Client: How does a small binder grip a helical surface that mixes oily side chains with charged ones? My target is a response regulator receiver protein from Cytophagales.

Target: MKILKYICIVDDQADLRFLLQKLFALSYPNHPVRLFENGQALLNELAHAEVLPALILMDRHMPILDGYQTLIQLKQHETYQPIPVVMMSAEASLAEVRALYRAGTNSFVRKQVDFGAQMEMVSQVGKYWLETNQTE

Starting minibinder: SRRRARLRAFIELILEDWPDAPGRDRRRIDRRARRLEDAADDSDGRDEAVDAFVDELREYPAAGVSSPSSFAQIREFLKNLA

Computed backbone of the complex, before any changes:
Amino acid sequence: MKILKYICIVDDQADLRFLLQKLFALSYPNHPVRLFENGQALLNELAHAEVLPALILMDRHMPILDGYQTLIQLKQHETYQPIPVVMMSAEASLAEVRALYRAGTNSFVRKQVDFGAQMEMVSQVGKYWLETNQTE
Amino acid sequence: SRRRARLRAFIELILEDWPDAPGRDRRRIDRRARRLEDAADDSDGRDEAVDAFVDELREYPAAGVSSPSSFAQIREFLKNLA
């Protein structure tokens, strides 16, 4: 069937969630996109989901439950651990990036403000994690 | 053209979430979208058509897309997508 597993975009900035949703929909139209304002909203959805997402793209800095705490919970949960998680941050020290990888992030990308860089990030992330990477 | 097709697809995705208010005539925003699509291969005409389309979008804000930065990002995407 043409409808594939969904993508989660988790970021507290509404304009970025909207634009990333549209960029993924343009480039990967067979993967529905679901949006979340914080890590707790994501975890609540996963607890009720019948189908797990193909990819979680998640901002590090969010209110309520931030990306690092959310990543830990995802990777400690037997059911969610295999879900690819790509962490985003506008800034990150080397120590912060290392902590994200120790917590189990599959990839880390810098948040882009430039259109070309943002389009490229969406294209590369989707190509690898949705088309090249095999989890099933 | 490929540029025209990508621009049309992105415009349709944007408008899919744009509200229709009761009693409002959507012909203006649809006309702006058509002009933008028709100008896909003319970079100077495209920039003007993008500005006109985004200005029209601001008169019909969608939930979650109402800040000046959101419209600036949409403008940038449209000008660089095509």

Consultant: It has to cover the oily groups while leaving the charges a partner or access to water. Every structure and outcome here is computed, not measured. Initially, binder helix 1 uses F10 and L13 to meet target K22, A25 and L26, while binder D17 forms a salt bridge with that lysine. Binder helix 4 lies against target D15, F18, L19, L23 and F115. Each mutant changes the binder and is compared with the reference, the best design so far.

Client: Should I expect A9I, Q73L and L81I to leave binding intact, or change it?

Consultant: Change it, for the worse, by prediction. Binder Q73 rests on target L19, while binder A9 and L81 graze target L26. The mutant has no reliable pose, so the loss cannot be traced to one mutation.

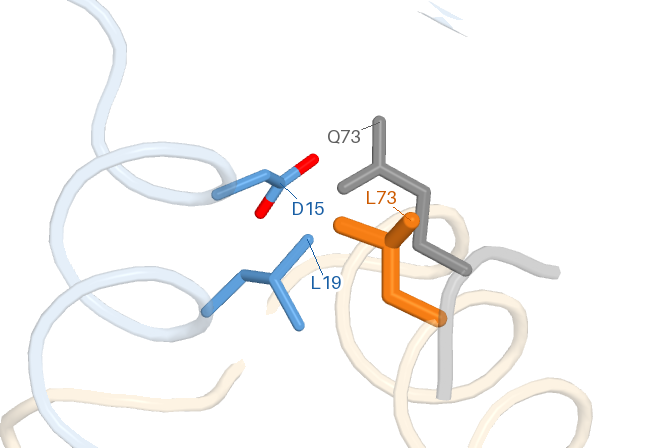
Q73L near target D15 and L19, with the old side chain gray, the new one orange and target residues blue. Throughout, dashed lines are the polar contacts of just the one model drawn; the text goes by what most predictions agree on, which may be fewer bonds.

Client: Briefly: D17Q, G64V and S70H, and binding?

Consultant: They are predicted to impair it. Glutamine gives up the charge that pairs with target K22, and the other two add bulk near target D15. Either could matter, but no dependable pose emerges.

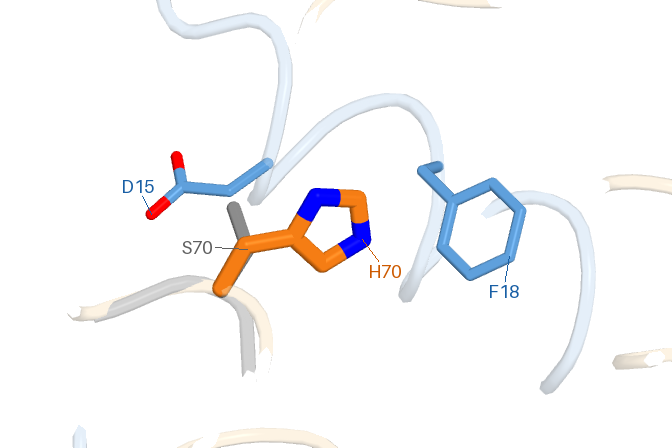
S70H, laid onto the reference pose, near target D15 and F18.

Client: Will the target be bound less tightly after F10Q, I14E and L81R?

Consultant: Yes, far less tightly, the prediction says. Three hydrophobic side chains turn polar or charged, including the binder ring lying against target K22. That plausibly strips away oily surface, though the mutant's placement is too uncertain to tell.

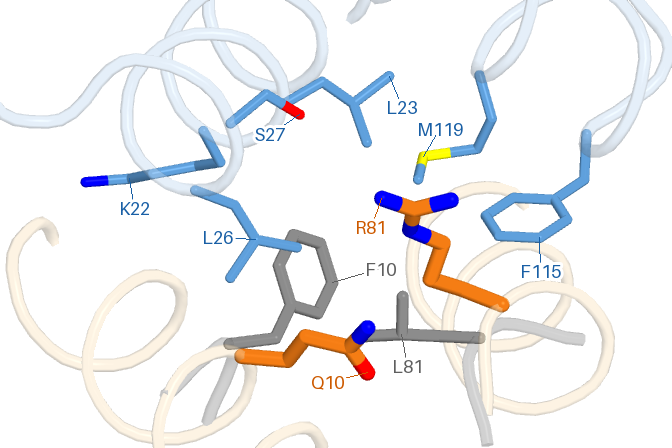
L81R and F10Q, laid onto the reference pose, near target K22, L23, L26, F115 and M119.

Client: Should I expect S70I to change binding?

Consultant: Yes, for the better in the model. The helix 4 serine hardly reaches target D15, whereas isoleucine presses against both D15 and F18, probably covering more of that aromatic ring. Binder D17 also gains contact with target F18, and binder E16 a salt bridge to target K22. This becomes the reference.

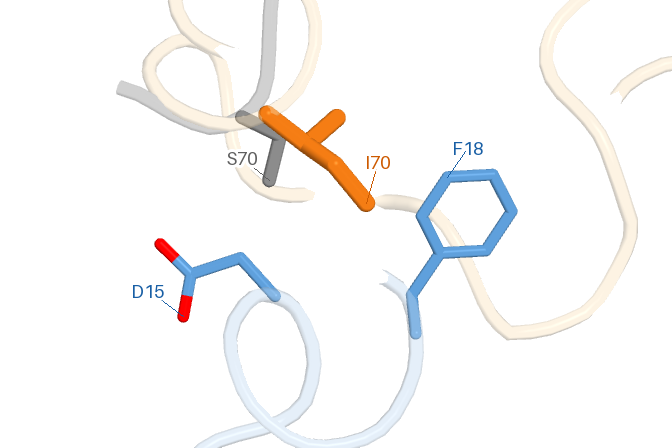
S70I beside target D15 and F18.

Client: Briefly: L13M and binding?

Consultant: A large predicted impairment. Binder L13 nestles against target A25 and L26, and its backbone hydrogen-bonds to target K22. Methionine is also hydrophobic, yet leaves no credible pose, so leucine's branched shape may matter.

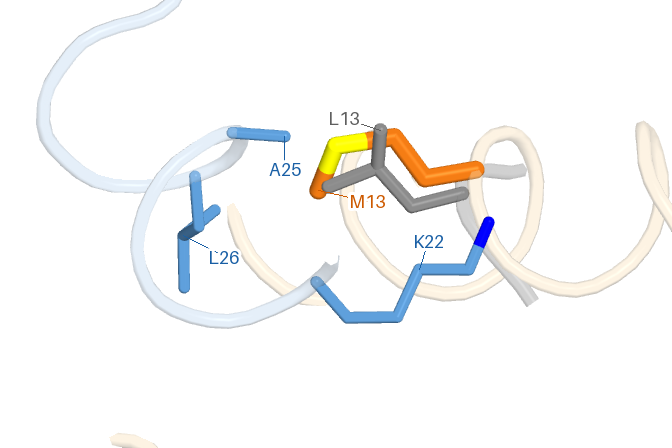
L13M beside target K22, A25 and L26.

Client: Will the target be bound less tightly after Q73K?

Consultant: No, about equally tightly, as modelled. Lysine keeps the contact with target L19 and adds target D15, without forming a salt bridge. Meanwhile, binder E16 loses its bridge to target K22. The changes may offset each other, and the reference stays.

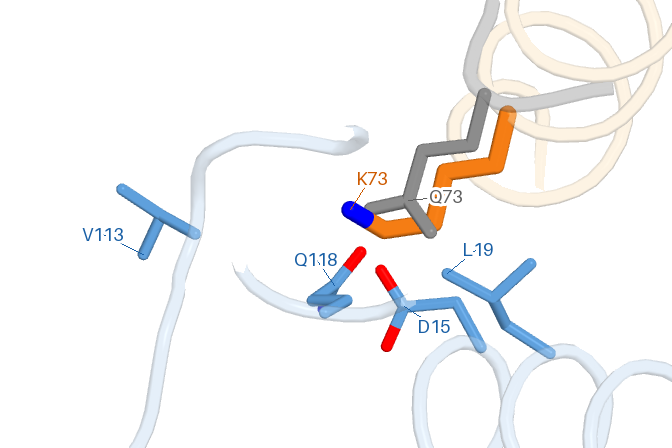
Q73K among target D15, L19, V113 and Q118.

Client: Should I expect R6K to leave binding intact?

Consultant: Yes, essentially intact, by prediction. This helix 1 residue keeps its positive charge and trades a glancing contact with target M119 for one with target L26. Binder Q73 slips off target L19 at little apparent cost. Arginine stays.

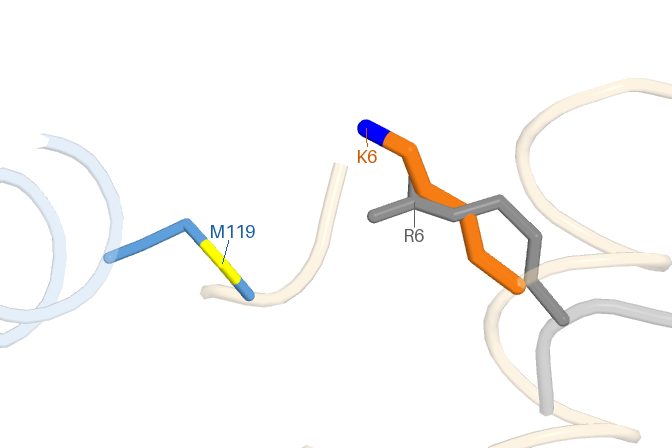
R6K near target M119.

Client: Briefly: F77A and binding?

Consultant: A large predicted improvement. The helix 4 phenylalanine touches target L19, L23 and F115, while alanine keeps only F115. Binder Q73 also leaves target L19, but binder F10 now reaches target L23. Perhaps the big ring crowds the interface, and removing it lets the helices settle. This is the new reference.

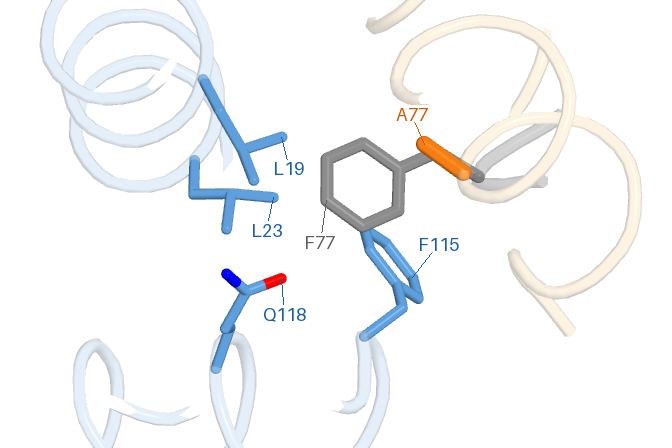
F77A facing target L19, L23, F115 and Q118.

Client: Will the target be bound less tightly after I29L, Q73S and N80W?

Consultant: No, the model has it bound more tightly. At binder position 80, asparagine touches target F115, and tryptophan spreads over F115 and G116. Serine 73 gives up glutamine's contact with target D15, position 29 in helix 2 stays off the interface, and binder F10 leaves target L23. A flat ring suits a surface beside glycine, but no mutant isolates its contribution. All three are carried into the reference.

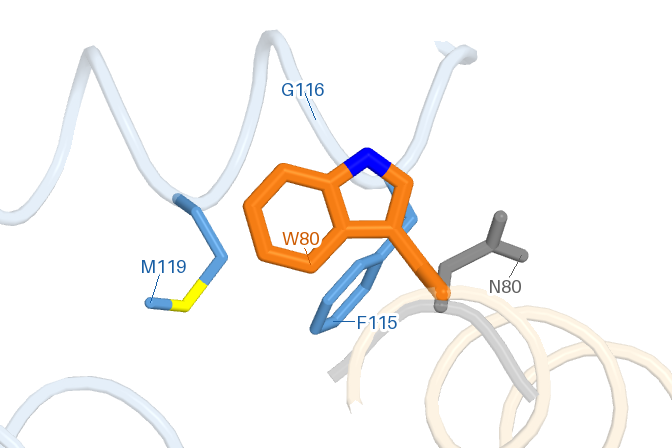
N80W beside target F115, G116 and M119.

Client: Should I expect F10L to leave binding intact, or change it?

Consultant: Change it, for the worse, according to the prediction. Phenylalanine lies against target K22 and L26, which the smaller leucine only brushes. Binder R6 also loses target L26, and binder L81 loses target F115. The ring's reach seems to help seat both helices.

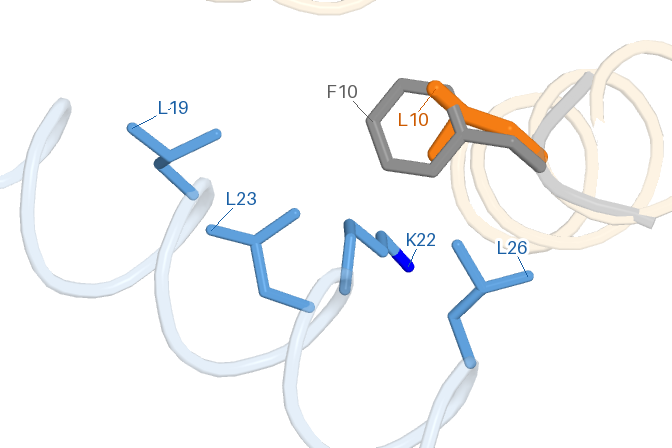
F10L facing target L19, K22, L23 and L26.

Client: Briefly: L7I and binding?

Consultant: It is predicted to impair it greatly. Neither side chain has lasting contact with the target, and binder R6 losing target L26 hardly explains so large a drop. Isoleucine's branching near the backbone might disturb helix 1.

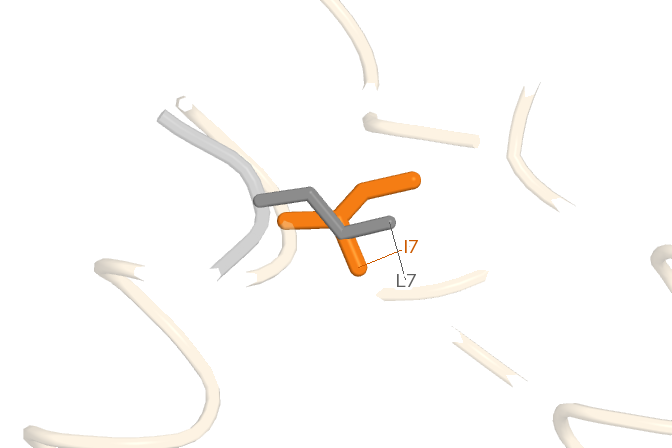
L7I, with no target residue close enough to be drawn.

Client: Will the target be bound less tightly after S43P?

Consultant: No, predicted binding is about the same. Neither residue engages the target, and this binder loop apparently tolerates proline's rigidity. The reference keeps serine.

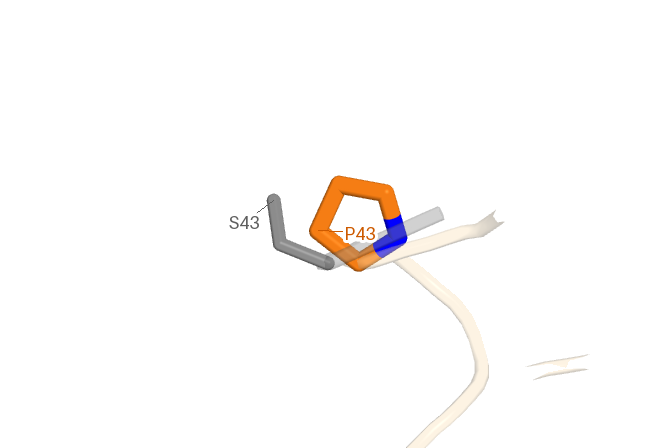
S43P, with no target residue near enough to appear.

Client: Should I expect L13N to change binding?

Consultant: Yes, for the worse in the model. Asparagine keeps the backbone hydrogen bond to target K22 but loses target A25 and L26. A short polar side chain seems a poor cover for that oily patch.

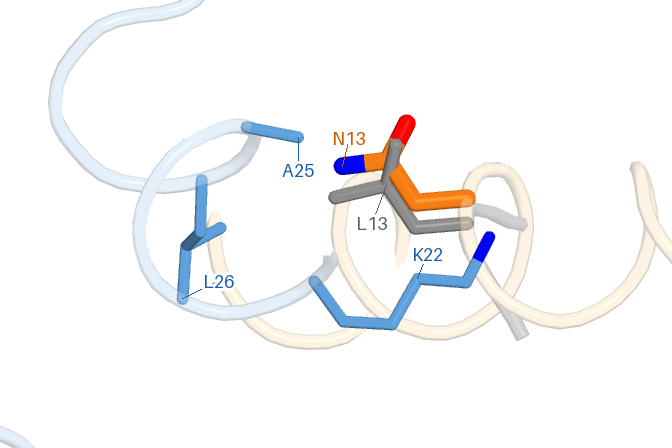
L13N beside target K22, A25 and L26.

Client: Briefly: L7I, A9R and F10L, and binding?

Consultant: They impair it, by prediction. Arginine 9 lies against target L26 where alanine only grazes it, and binder L81 shifts there from target F115. But leucine 10 again has little hold on target K22 and L26, and binder R6 loses its contact. Position 7 stays off the interface. Why the drop is milder than with L7I alone is unclear.

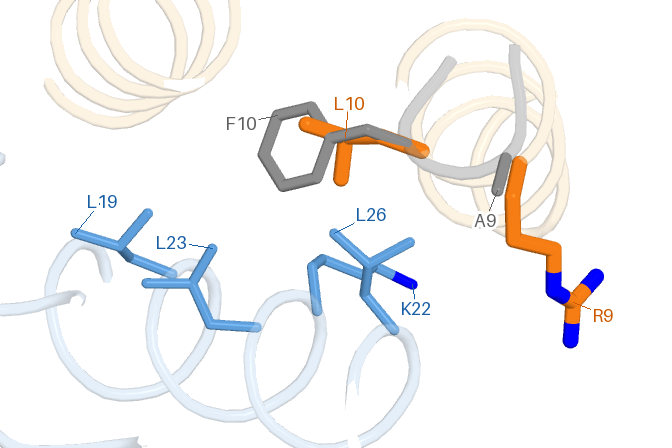
F10L and A9R near target L19, K22, L23 and L26.

Client: Will the target be bound less tightly after F10L, D44P and A82P?

Consultant: Yes, less tightly, as modelled. Both prolines sit in binder loops with no stable target contact. The weakened hold on target K22, L26 and F115 mirrors F10L alone, which could account for the result.

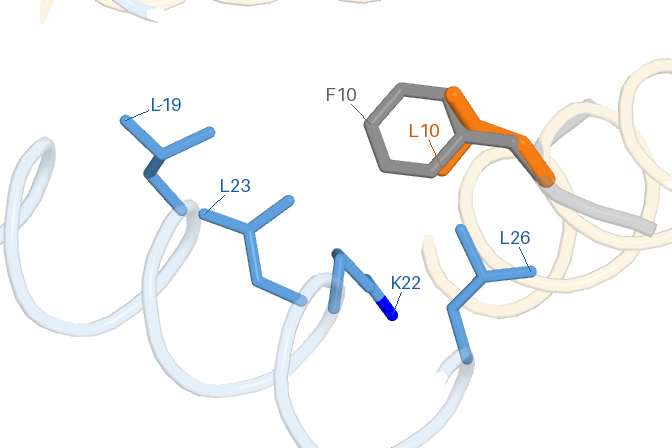
F10L among target L19, K22, L23 and L26.

Client: Should I expect F10I, E16I and D17M to leave binding intact?

Consultant: No, it is predicted to become much worse. Helix 1 loses its ring and two acids around target K22, including the salt-bridging D17. That could leave the lysine without a partner, although no trustworthy pose is available to confirm it.

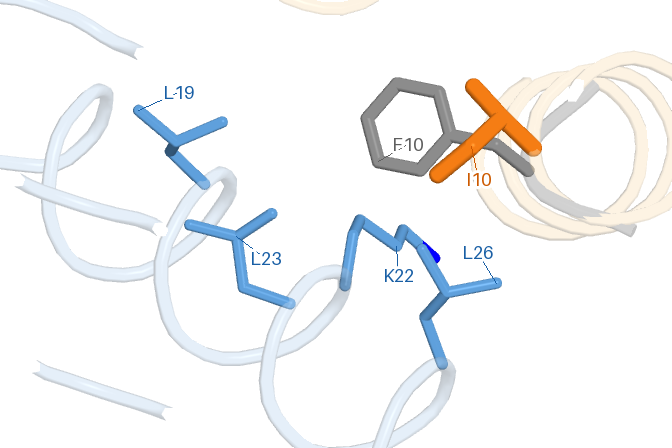
F10I, laid onto the reference pose, near target L19, K22, L23 and L26.

Client: Briefly: A9F, L13E and D17E, and binding?

Consultant: They impair it severely in the prediction. Phenylalanine 9 gains a hold on target A25 and L26, glutamate 17 preserves aspartate's contacts, and glutamate 13 adds a salt bridge to target K22 but loses L26. Binder F10 also leaves target L26, S69 loosens on target D15, and L81 moves from target F115 to L26. Whichever mutation is responsible, the extra bridge does not compensate.

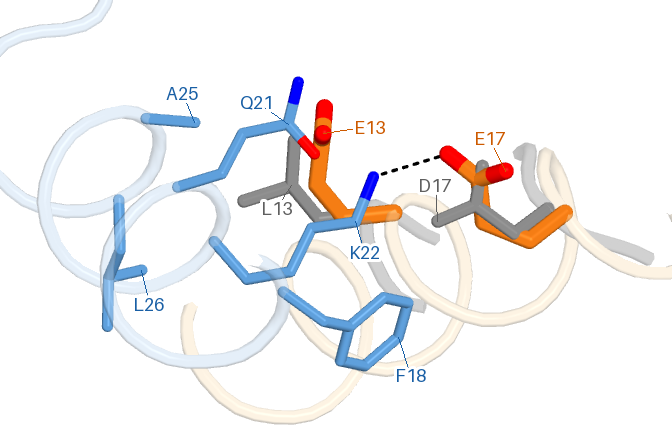
L13E and D17E near target F18, Q21, K22, A25 and L26.

Client: Will the target be bound less tightly after L13F?

Consultant: Yes, far less tightly, by prediction. The ring keeps leucine's contacts with target K22, A25 and L26. Farther off, binder V65 gains target F18 and binder S69 loosens on target D15. These shifts explain little, though the added bulk may tilt the binder.

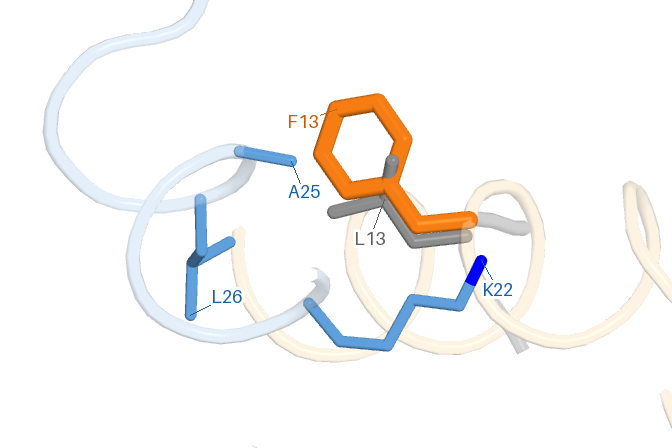
L13F against target K22, A25 and L26.

Client: Should I expect L81Y to leave binding intact, or change it?

Consultant: Change it, for the worse, as modelled. Leucine, at the end of helix 4, touches target F115, and tyrosine adds target L26 and M119. Binder S73 gains a hydrogen bond to target D15, while binder R6 loses target L26. The contacts do not explain the decline, but tyrosine's hydroxyl may be awkward in such oily surroundings.

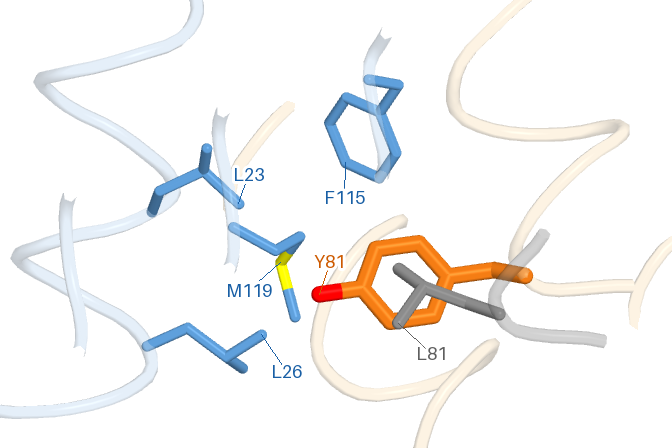
L81Y among target L23, L26, F115 and M119.

Client: Which design comes out best overall?

Consultant: The reference carrying I29L, S70I, Q73S, F77A and N80W. It is predicted to bind far better than the start, with a confidently modelled interface.

Its sequence: SRRRARLRAFIELILEDWPDAPGRDRRRLDRRARRLEDAADDSDGRDEAVDAFVDELREYPAAGVSSPSIFASIREALKWLA

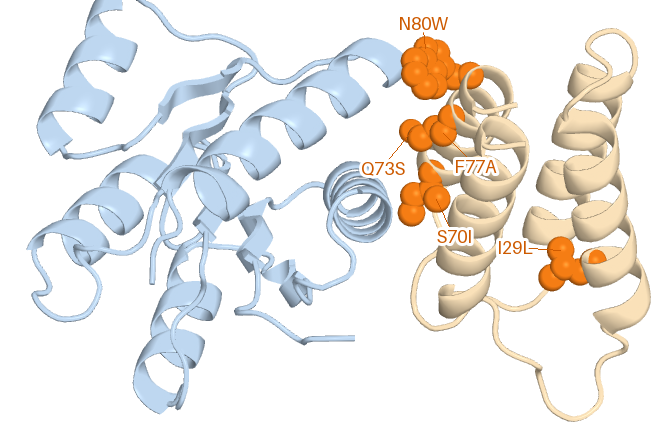
The final complex, with the target pale blue, the binder pale orange and side chains that differ from the start as orange spheres.

Client: So what does this target want from a binder?

Consultant: On helix 1, the predictions favor an aromatic F10 against target K22 and L26, and specifically leucine at 13 against target A25 and L26. Binder D17 supplies an acid for target K22, though its role is never tested alone. Binder R6 rests on target L26, and W18, in the following loop, on target F18.

On helix 4, they favor hydrophobic I70 beside I74 to cover target F18, with polar S69 hydrogen-bonding to target D15. Around target F115, they favor a small alanine at 77, leucine at 81 and, less certainly, a broad tryptophan at 80.

They argue against bulk at binder position 77, shrinking F10, replacing L13 even with another hydrophobic residue, and assuming that a residue outside the interface, like L7, is free to change. Here, side chains that fit are favored over those that simply make more contacts.